Mutations in an antibody Fv against an archaeal PemK family protein

Target, a PemK family protein from Archaea: MAYAQGSVVIAPATFKRGQRPYLVVSNADRPFFGDRYTVAVITSTERDDAVPIAERSLTEGELKTYPSYVSPWSLHVFPEQDIVKRVAQVDTGTMRTVADRIQAFTRVL

Starting Fv: VH: QVQLVQSGAEVKKPGASVKVSCKAFGYTFTIYFLHWVRQAPGQGLEWVGWINPKDGKTNYAQKFQGRVTMTRDTSISTAYMELSRLRSDDTAVYYCAREQLYKGSLGIWGQGTMVTVSS VL: DIQMTQSPSSVSASVGDRVTIACRASESIENDLNWYQQRPGKAPQLLIYAARRLASGVPSRFSGSGSGTDFTLTINSLQPEDFATYYCQQDGDDPLTFGGGTKLEIK

Folding the sequences together gives this model.
Amino acid sequence: MAYAQGSVVIAPATFKRGQRPYLVVSNADRPFFGDRYTVAVITSTERDDAVPIAERSLTEGELKTYPSYVSPWSLHVFPEQDIVKRVAQVDTGTMRTVADRIQAFTRVL
Amino acid sequence: QVQLVQSGAEVKKPGASVKVSCKAFGYTFTIYFLHWVRQAPGQGLEWVGWINPKDGKTNYAQKFQGRVTMTRDTSISTAYMELSRLRSDDTAVYYCAREQLYKGSLGIWGQGTMVTVSS
Amino acid sequence: DIQMTQSPSSVSASVGDRVTIACRASESIENDLNWYQQRPGKAPQLLIYAARRLASGVPSRFSGSGSGTDFTLTINSLQPEDFATYYCQQDGDDPLTFGGGTKLEIK
């Protein structure tokens, strides 16, 4: 069982105790796919360059708050065992915007 | 039907321990944290801690560190809270509660277990 | 720890009245605020989560508002079954913390 690109998953928070949502940005070509996942933080705070997730941006499932925001500059890696569950799926259009912004922040200048 | 069913009332003397159970029905036990919340007679609500049933990890409120142990048995979808070195101010109704979706929005509550500590 | 201050501690009101209950967090919790109703002798029931989202089956006369540190529960056109104690609670950071409660009594 693997978490596809665009899955919203629940996993431990980095700087707080408890859990929070993350967006799986890695695809099936990632080394160690199925065992490890590259994710972006989801928050309820609007910031420049964050990608909004509206209710219509989800093809499946739900979040507690709309809009929520993906932070394409805030990337983490989780092993599969740290992921509690999948709660939603983000549409392809929103995923393309997220991917473009990750690329924009990582390209060589 | 999603529900949480708790064990019956307990009467204990100071210094004893109590173990309260919480059996889950109607959902996948391992994909939601379970929280324990207590309420002394006539008082407000006080969070005791949570357990992640998937891996058994826990987080306890500071005032219960060293006296509370939360466990689970996934084969029977049951969580447990054990409180040791009981004192009279531990007299309360103890609730287990499940998250609504994720994090600590507590959407499903057990019926509560009265624990009375008296000499 | 995040302290939750709830006011008033009690309120007397009549059926049909509009009641507002306030809750303040000691630091920003964004939208991570829940409201519960507790009838005497019963477990709490979730009314509102994420500051303003109604839980399943909760009547539309209940509403939540606010973000950051200041939050409000509003009950429009009180019904007899609404006389209970109300608690706010934050889930922005552990430990989870509750307000002291507001007892809503019939006038």

Residues are numbered sequentially along each chain, and antibody residues are labelled heavy-chain or light-chain. All structures and binding effects here are computed, and none has been checked by experiment.

The site is mostly strands and loops, and is rich in basic residues. Target K64, in the loop from E62 to Y66, meets CDR-H3 and the light chain. The strand residues I10 and K85 face the heavy chain, while the stretch from K16 to Q19 touches both chains. The starting Fv is the first running best, and each variant is built on the running best and compared with it.

Variant 1 carries heavy-chain N59S and Y102W. In our computational screen, the pair is predicted to weaken binding greatly. Heavy-chain N59 lies against target R17 and hydrogen bonds to it. Heavy-chain Y102, in CDR-H3, rests on target I10 and K64 and hydrogen bonds to the K64 backbone. Serine has less reach, and tryptophan is bulkier and lacks the hydroxyl, so either could be responsible. The variant has no reliable pose and is dropped.

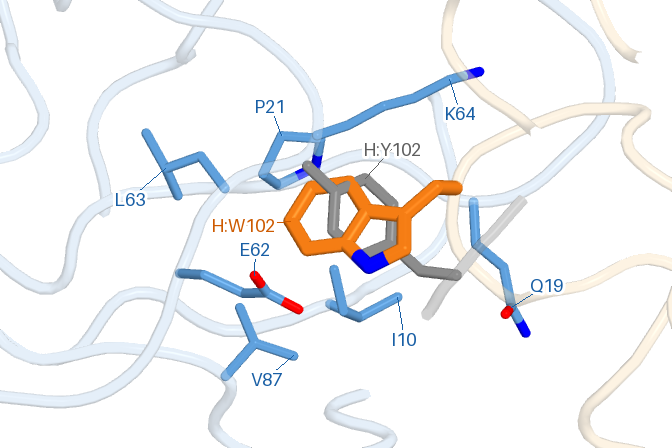
Heavy-chain Y102W near target I10, K64 and V87, with the old side chain in gray, the new one in orange and target residues in blue. These views use one predicted model apiece and draw its polar contacts as dashes; some don't hold up in repeat predictions, and the text doesn't count them.

Variant 2 combines heavy-chain F33W and Y102W. Adding these to the binder should make binding much weaker. Heavy-chain F33, in CDR-H1, sits against target Q19. Both mutations enlarge rings that already touch the target, so crowding is plausible, but the modelled complex is too uncertain to show it. Neither is kept.

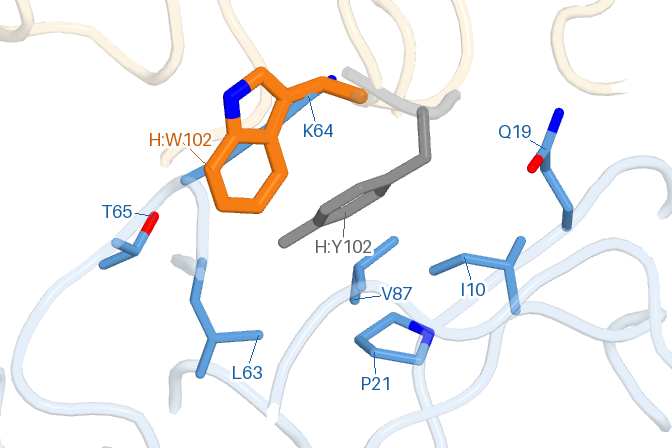
Heavy-chain Y102W laid onto the earlier pose, with target I10, Q19, K64 and V87.

Variant 3 is heavy-chain K103T. Engineered into the running best, this mutation is expected to loosen binding sharply. The CDR-H3 lysine lies against target Q19, and a short, branched threonine probably cannot supply the same surface. No dependable pose emerges, and the lysine stays.

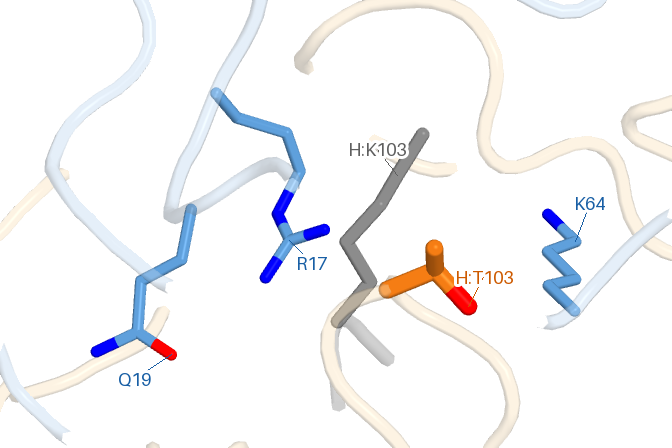
Heavy-chain K103T with target R17, Q19 and K64.

Variant 4 pairs heavy-chain I31T with K103T. If we introduce both, we expect far looser binding. Heavy-chain I31, in CDR-H1, hydrogen bonds to target K85 through its backbone. The new contacts are unresolved, but K103T causes a large predicted loss alone, and I31T does not rescue it. The starting Fv remains the running best.

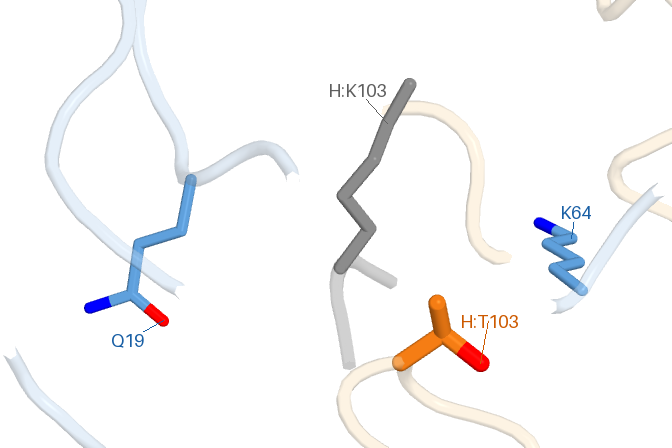
Heavy-chain K103T with target Q19 and K64.

Variant 5 is light-chain Y49Q. Due to this mutation, the modelled interaction is severely undermined. This framework tyrosine lies against target K64. An aromatic ring offers a broad face to the methylene groups of a lysine, which flexible, polar glutamine probably cannot match. The variant cannot be placed reliably and is set aside.

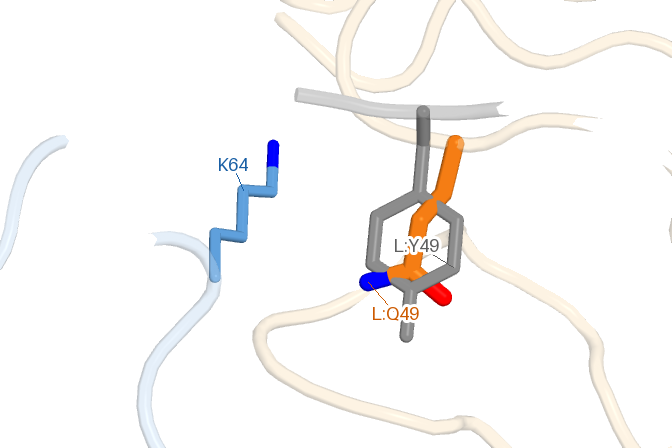
Light-chain Y49Q beside target K64.

Variant 6 is the heavy-chain I31E mutant; predicted target binding is enhanced. The backbone hydrogen bond to target K85 is present before and after, and no salt bridge appears, so the contacts do not explain the gain. Glutamate may suit this basic site through longer-range attraction, or tolerate solvent better than isoleucine. I31E enters the running best.

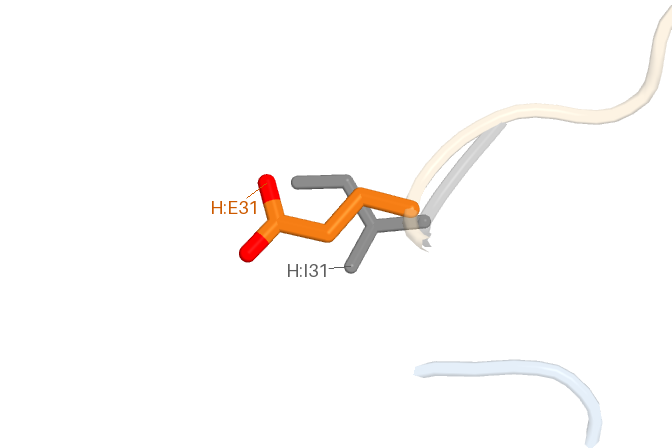
Heavy-chain I31E, with the old binder laid onto the new pose and no target residue close enough to draw.

Variant 7 is heavy-chain Y102K. Our computational screen predicts that it weakens binding greatly. In the running best, the tyrosine nestles among target I10, L63, K64 and V87, and hydrogen bonds with K64 through both backbone and side chain. Lysine would remove the ring from this largely nonpolar patch and put a positive charge near target K64. That is an inference, since no trustworthy pose results. The tyrosine stays.

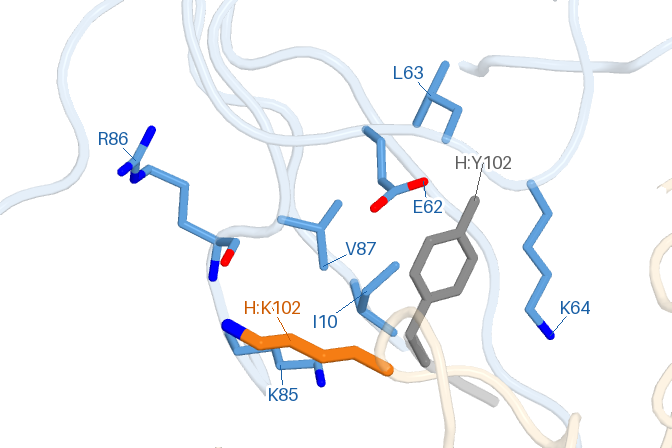
Heavy-chain Y102K laid onto the earlier pose, with target I10, L63, K64 and V87.

Variant 8 carries heavy-chain N52D and Y102Q. Adding them should make binding far weaker. Heavy-chain N52, in CDR-H2, only grazes target V84, whereas heavy-chain Y102 is closely engaged. Glutamine can hydrogen bond but lacks an aromatic face, making it the likelier cause. The pose is uncertain and the effects cannot be separated, and both mutations are dropped.

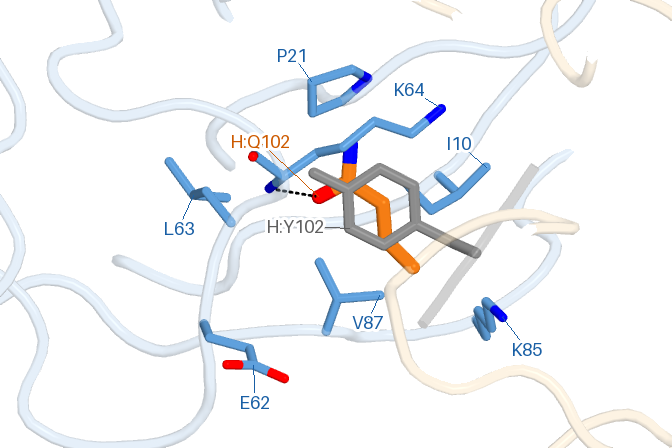
Heavy-chain Y102Q with target I10, L63, K64 and V87.

Variant 9 combines heavy-chain L101Y and light-chain Y49Q. Engineered into the running best, they are predicted to loosen binding sharply. Heavy-chain L101 fits against target E62 and K64, while its backbone hydrogen bonds to K85. With no credible pose, and Y49Q already costly alone, we learn little about tyrosine in the leucine's place. Neither is kept.

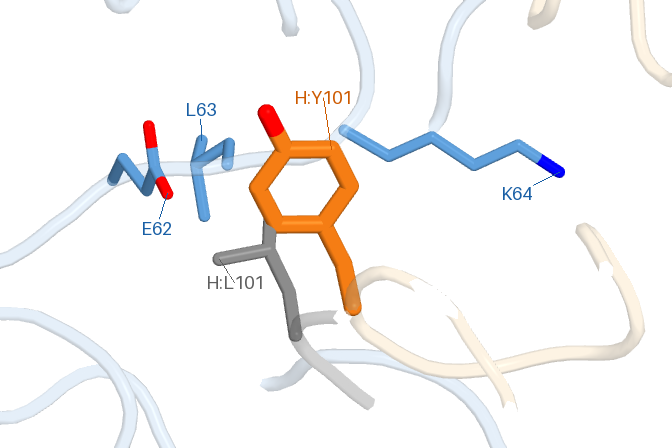
Heavy-chain L101Y with target E62, L63 and K64.

Variant 10 is heavy-chain E31T. If we introduce it, the prediction is much looser binding. The backbone hydrogen bond to target K85 gives way to a glancing touch. Isoleucine and glutamate both support that bond, so threonine may shift the loop, besides removing a possibly useful negative charge. The glutamate stays.

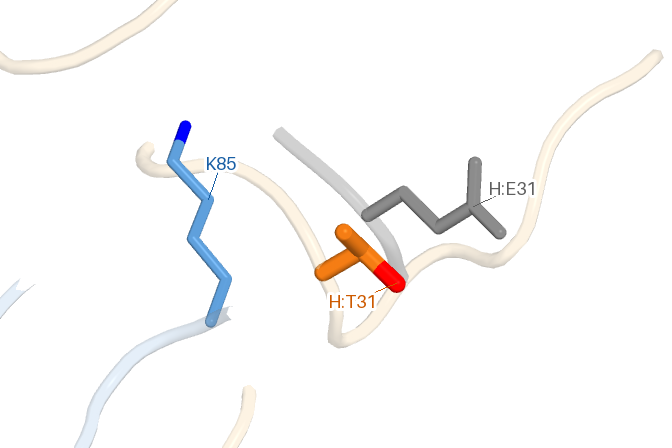
Heavy-chain E31T beside target K85.

Variant 11 is heavy-chain L101W. Due to this mutation, the interaction is expected to be badly undermined. The large indole may not fit where leucine meets target E62 and K64, and displacing CDR-H3 could also break its backbone bond to K85. The model gives no firm placement to confirm this, and the leucine is retained.

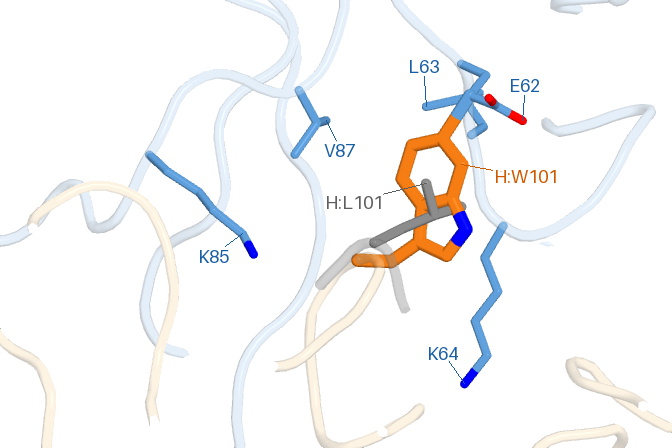
Heavy-chain L101W with target E62, K64 and K85.

Variant 12 is the light-chain R53M mutant; computed target binding is roughly preserved. The CDR-L2 arginine forms a salt bridge with target E62 and a hydrogen bond to the L63 backbone. Methionine gives up both and leans on target T65. Elsewhere, the backbones of heavy-chain K103 and light-chain D94 gain hydrogen bonds to target Q19 and R17 respectively, while light-chain A50 loses its packing against K64. These changes may offset each other. The running best keeps the arginine.

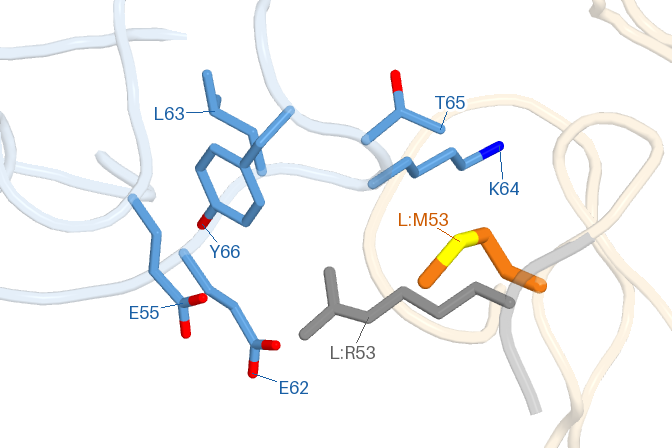
Light-chain R53M with target E62, L63 and T65.

Variant 13 is heavy-chain S105A. In our computational screen, it is predicted to weaken binding greatly. This CDR-H3 serine hydrogen bonds to target K64, and alanine removes only its hydroxyl. That so small a change leaves no reliable pose suggests the hydroxyl helps hold the lysine or shape the loop. The serine stays.

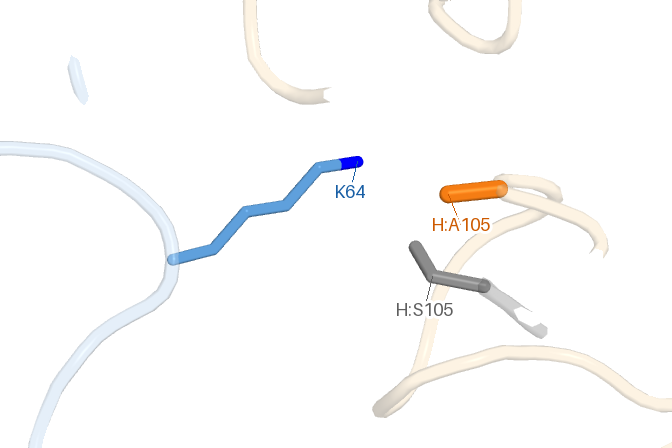
Heavy-chain S105A beside target K64.

Variant 14 carries light-chain Y49K and R53E. Adding both should make binding much weaker. The first replaces the ring against target K64 with a positive charge, and the second turns the salt-bridge partner of target E62 negative. Repulsion is plausible at either spot, though the new contacts are unresolved. Both are dropped.

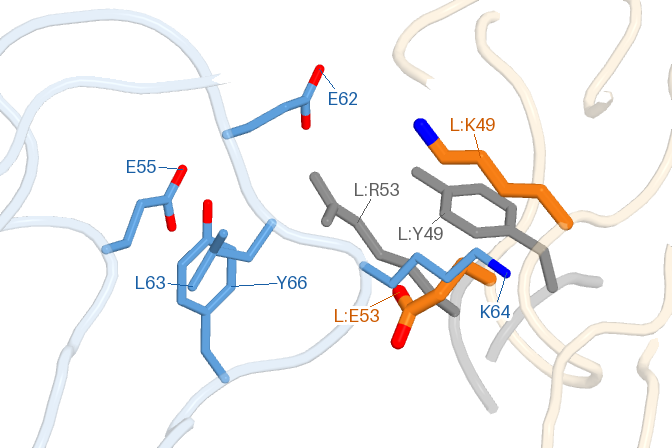
Light-chain Y49K and R53E with target E62, L63 and K64.

Variant 15 combines heavy-chain E31I and S105A. Engineered into the running best, the pair is expected to loosen binding severely. It reverses the earlier gain in CDR-H1 and removes the hydroxyl that bonds to target K64. No dependable pose results, the direction agrees with the single mutations, and the running best is unchanged.

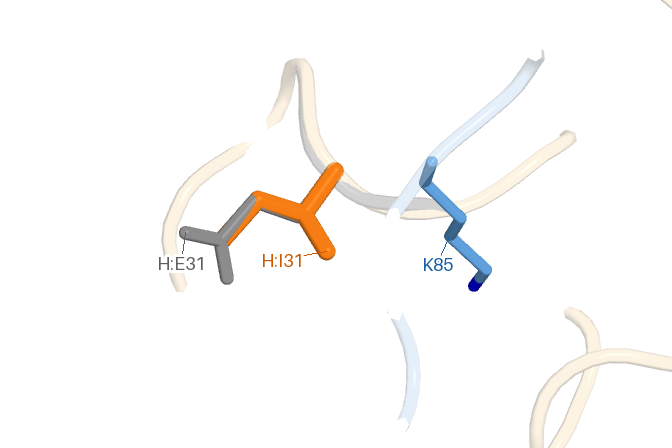
Heavy-chain E31I laid onto the earlier pose, with target K85.

Variant 16 pairs heavy-chain F33V with light-chain D93G. If we introduce both, we expect tighter binding. Heavy-chain F33 rests against target Q19 and V84, whereas valine only brushes V84. Light-chain D93, in CDR-L3, lies against target K16 and hydrogen bonds to the R17 backbone, whereas glycine just skims R17 and G18. Both positions lose contact, but heavy-chain K57 gains a hydrogen bond to the backbone of target Q81. The smaller residues may let the Fv settle differently, although neither can be credited alone. Both are carried forward.

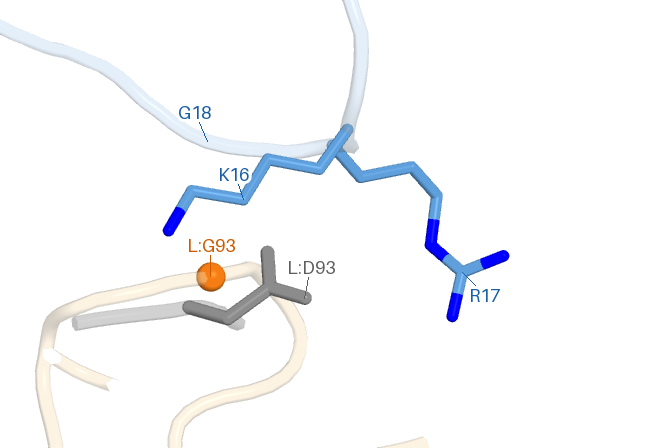
Light-chain D93G with target K16, R17 and G18.

The overall best design carries heavy-chain I31E and F33V and light-chain D93G. It is predicted to bind far better than the starting Fv, and its interface is modelled with confidence.

Final Fv: VH: QVQLVQSGAEVKKPGASVKVSCKAFGYTFTEYVLHWVRQAPGQGLEWVGWINPKDGKTNYAQKFQGRVTMTRDTSISTAYMELSRLRSDDTAVYYCAREQLYKGSLGIWGQGTMVTVSS VL: DIQMTQSPSSVSASVGDRVTIACRASESIENDLNWYQQRPGKAPQLLIYAARRLASGVPSRFSGSGSGTDFTLTINSLQPEDFATYYCQQDGGDPLTFGGGTKLEIK

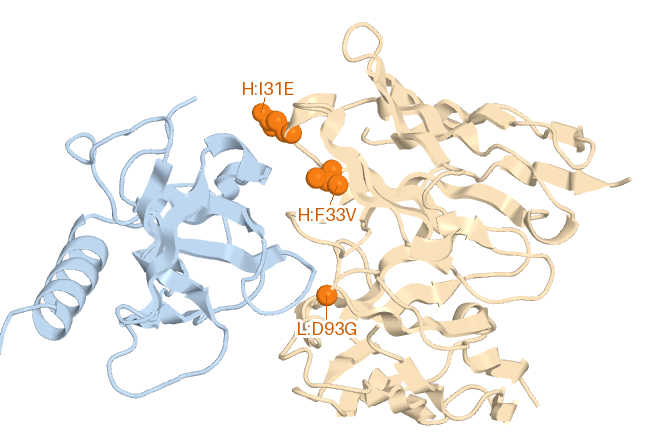
The whole final complex, with the target in pale blue, the binder in pale orange and the side chains that differ from the start as orange spheres.

The predictions favor a binder that surrounds target K64. Heavy-chain L101 and Y102 and light-chain Y49 and A50 supply packing, heavy-chain S105 supplies a hydroxyl, and light-chain D91 supplies a salt bridge. Tyrosine is preferred at heavy-chain 102, where it also covers target I10, L63 and V87. Leucine is preferred over a bulky ring at heavy-chain 101, and the long lysine at heavy-chain 103 over threonine against target Q19.

Around this core, they favor glutamate at heavy-chain 31, with its backbone bonded to target K85, and small residues at heavy-chain 33 and light-chain 93 taken together. In that arrangement, the backbones of light-chain G92 and D94 hold target K16 and R17, and light-chain D1 forms a salt bridge with R17. Light-chain 53 accepts arginine or methionine. The predictions argue against removing the rings or the serine hydroxyl around target K64, enlarging the CDR-H3 residues beside it, or placing positive charge next to it.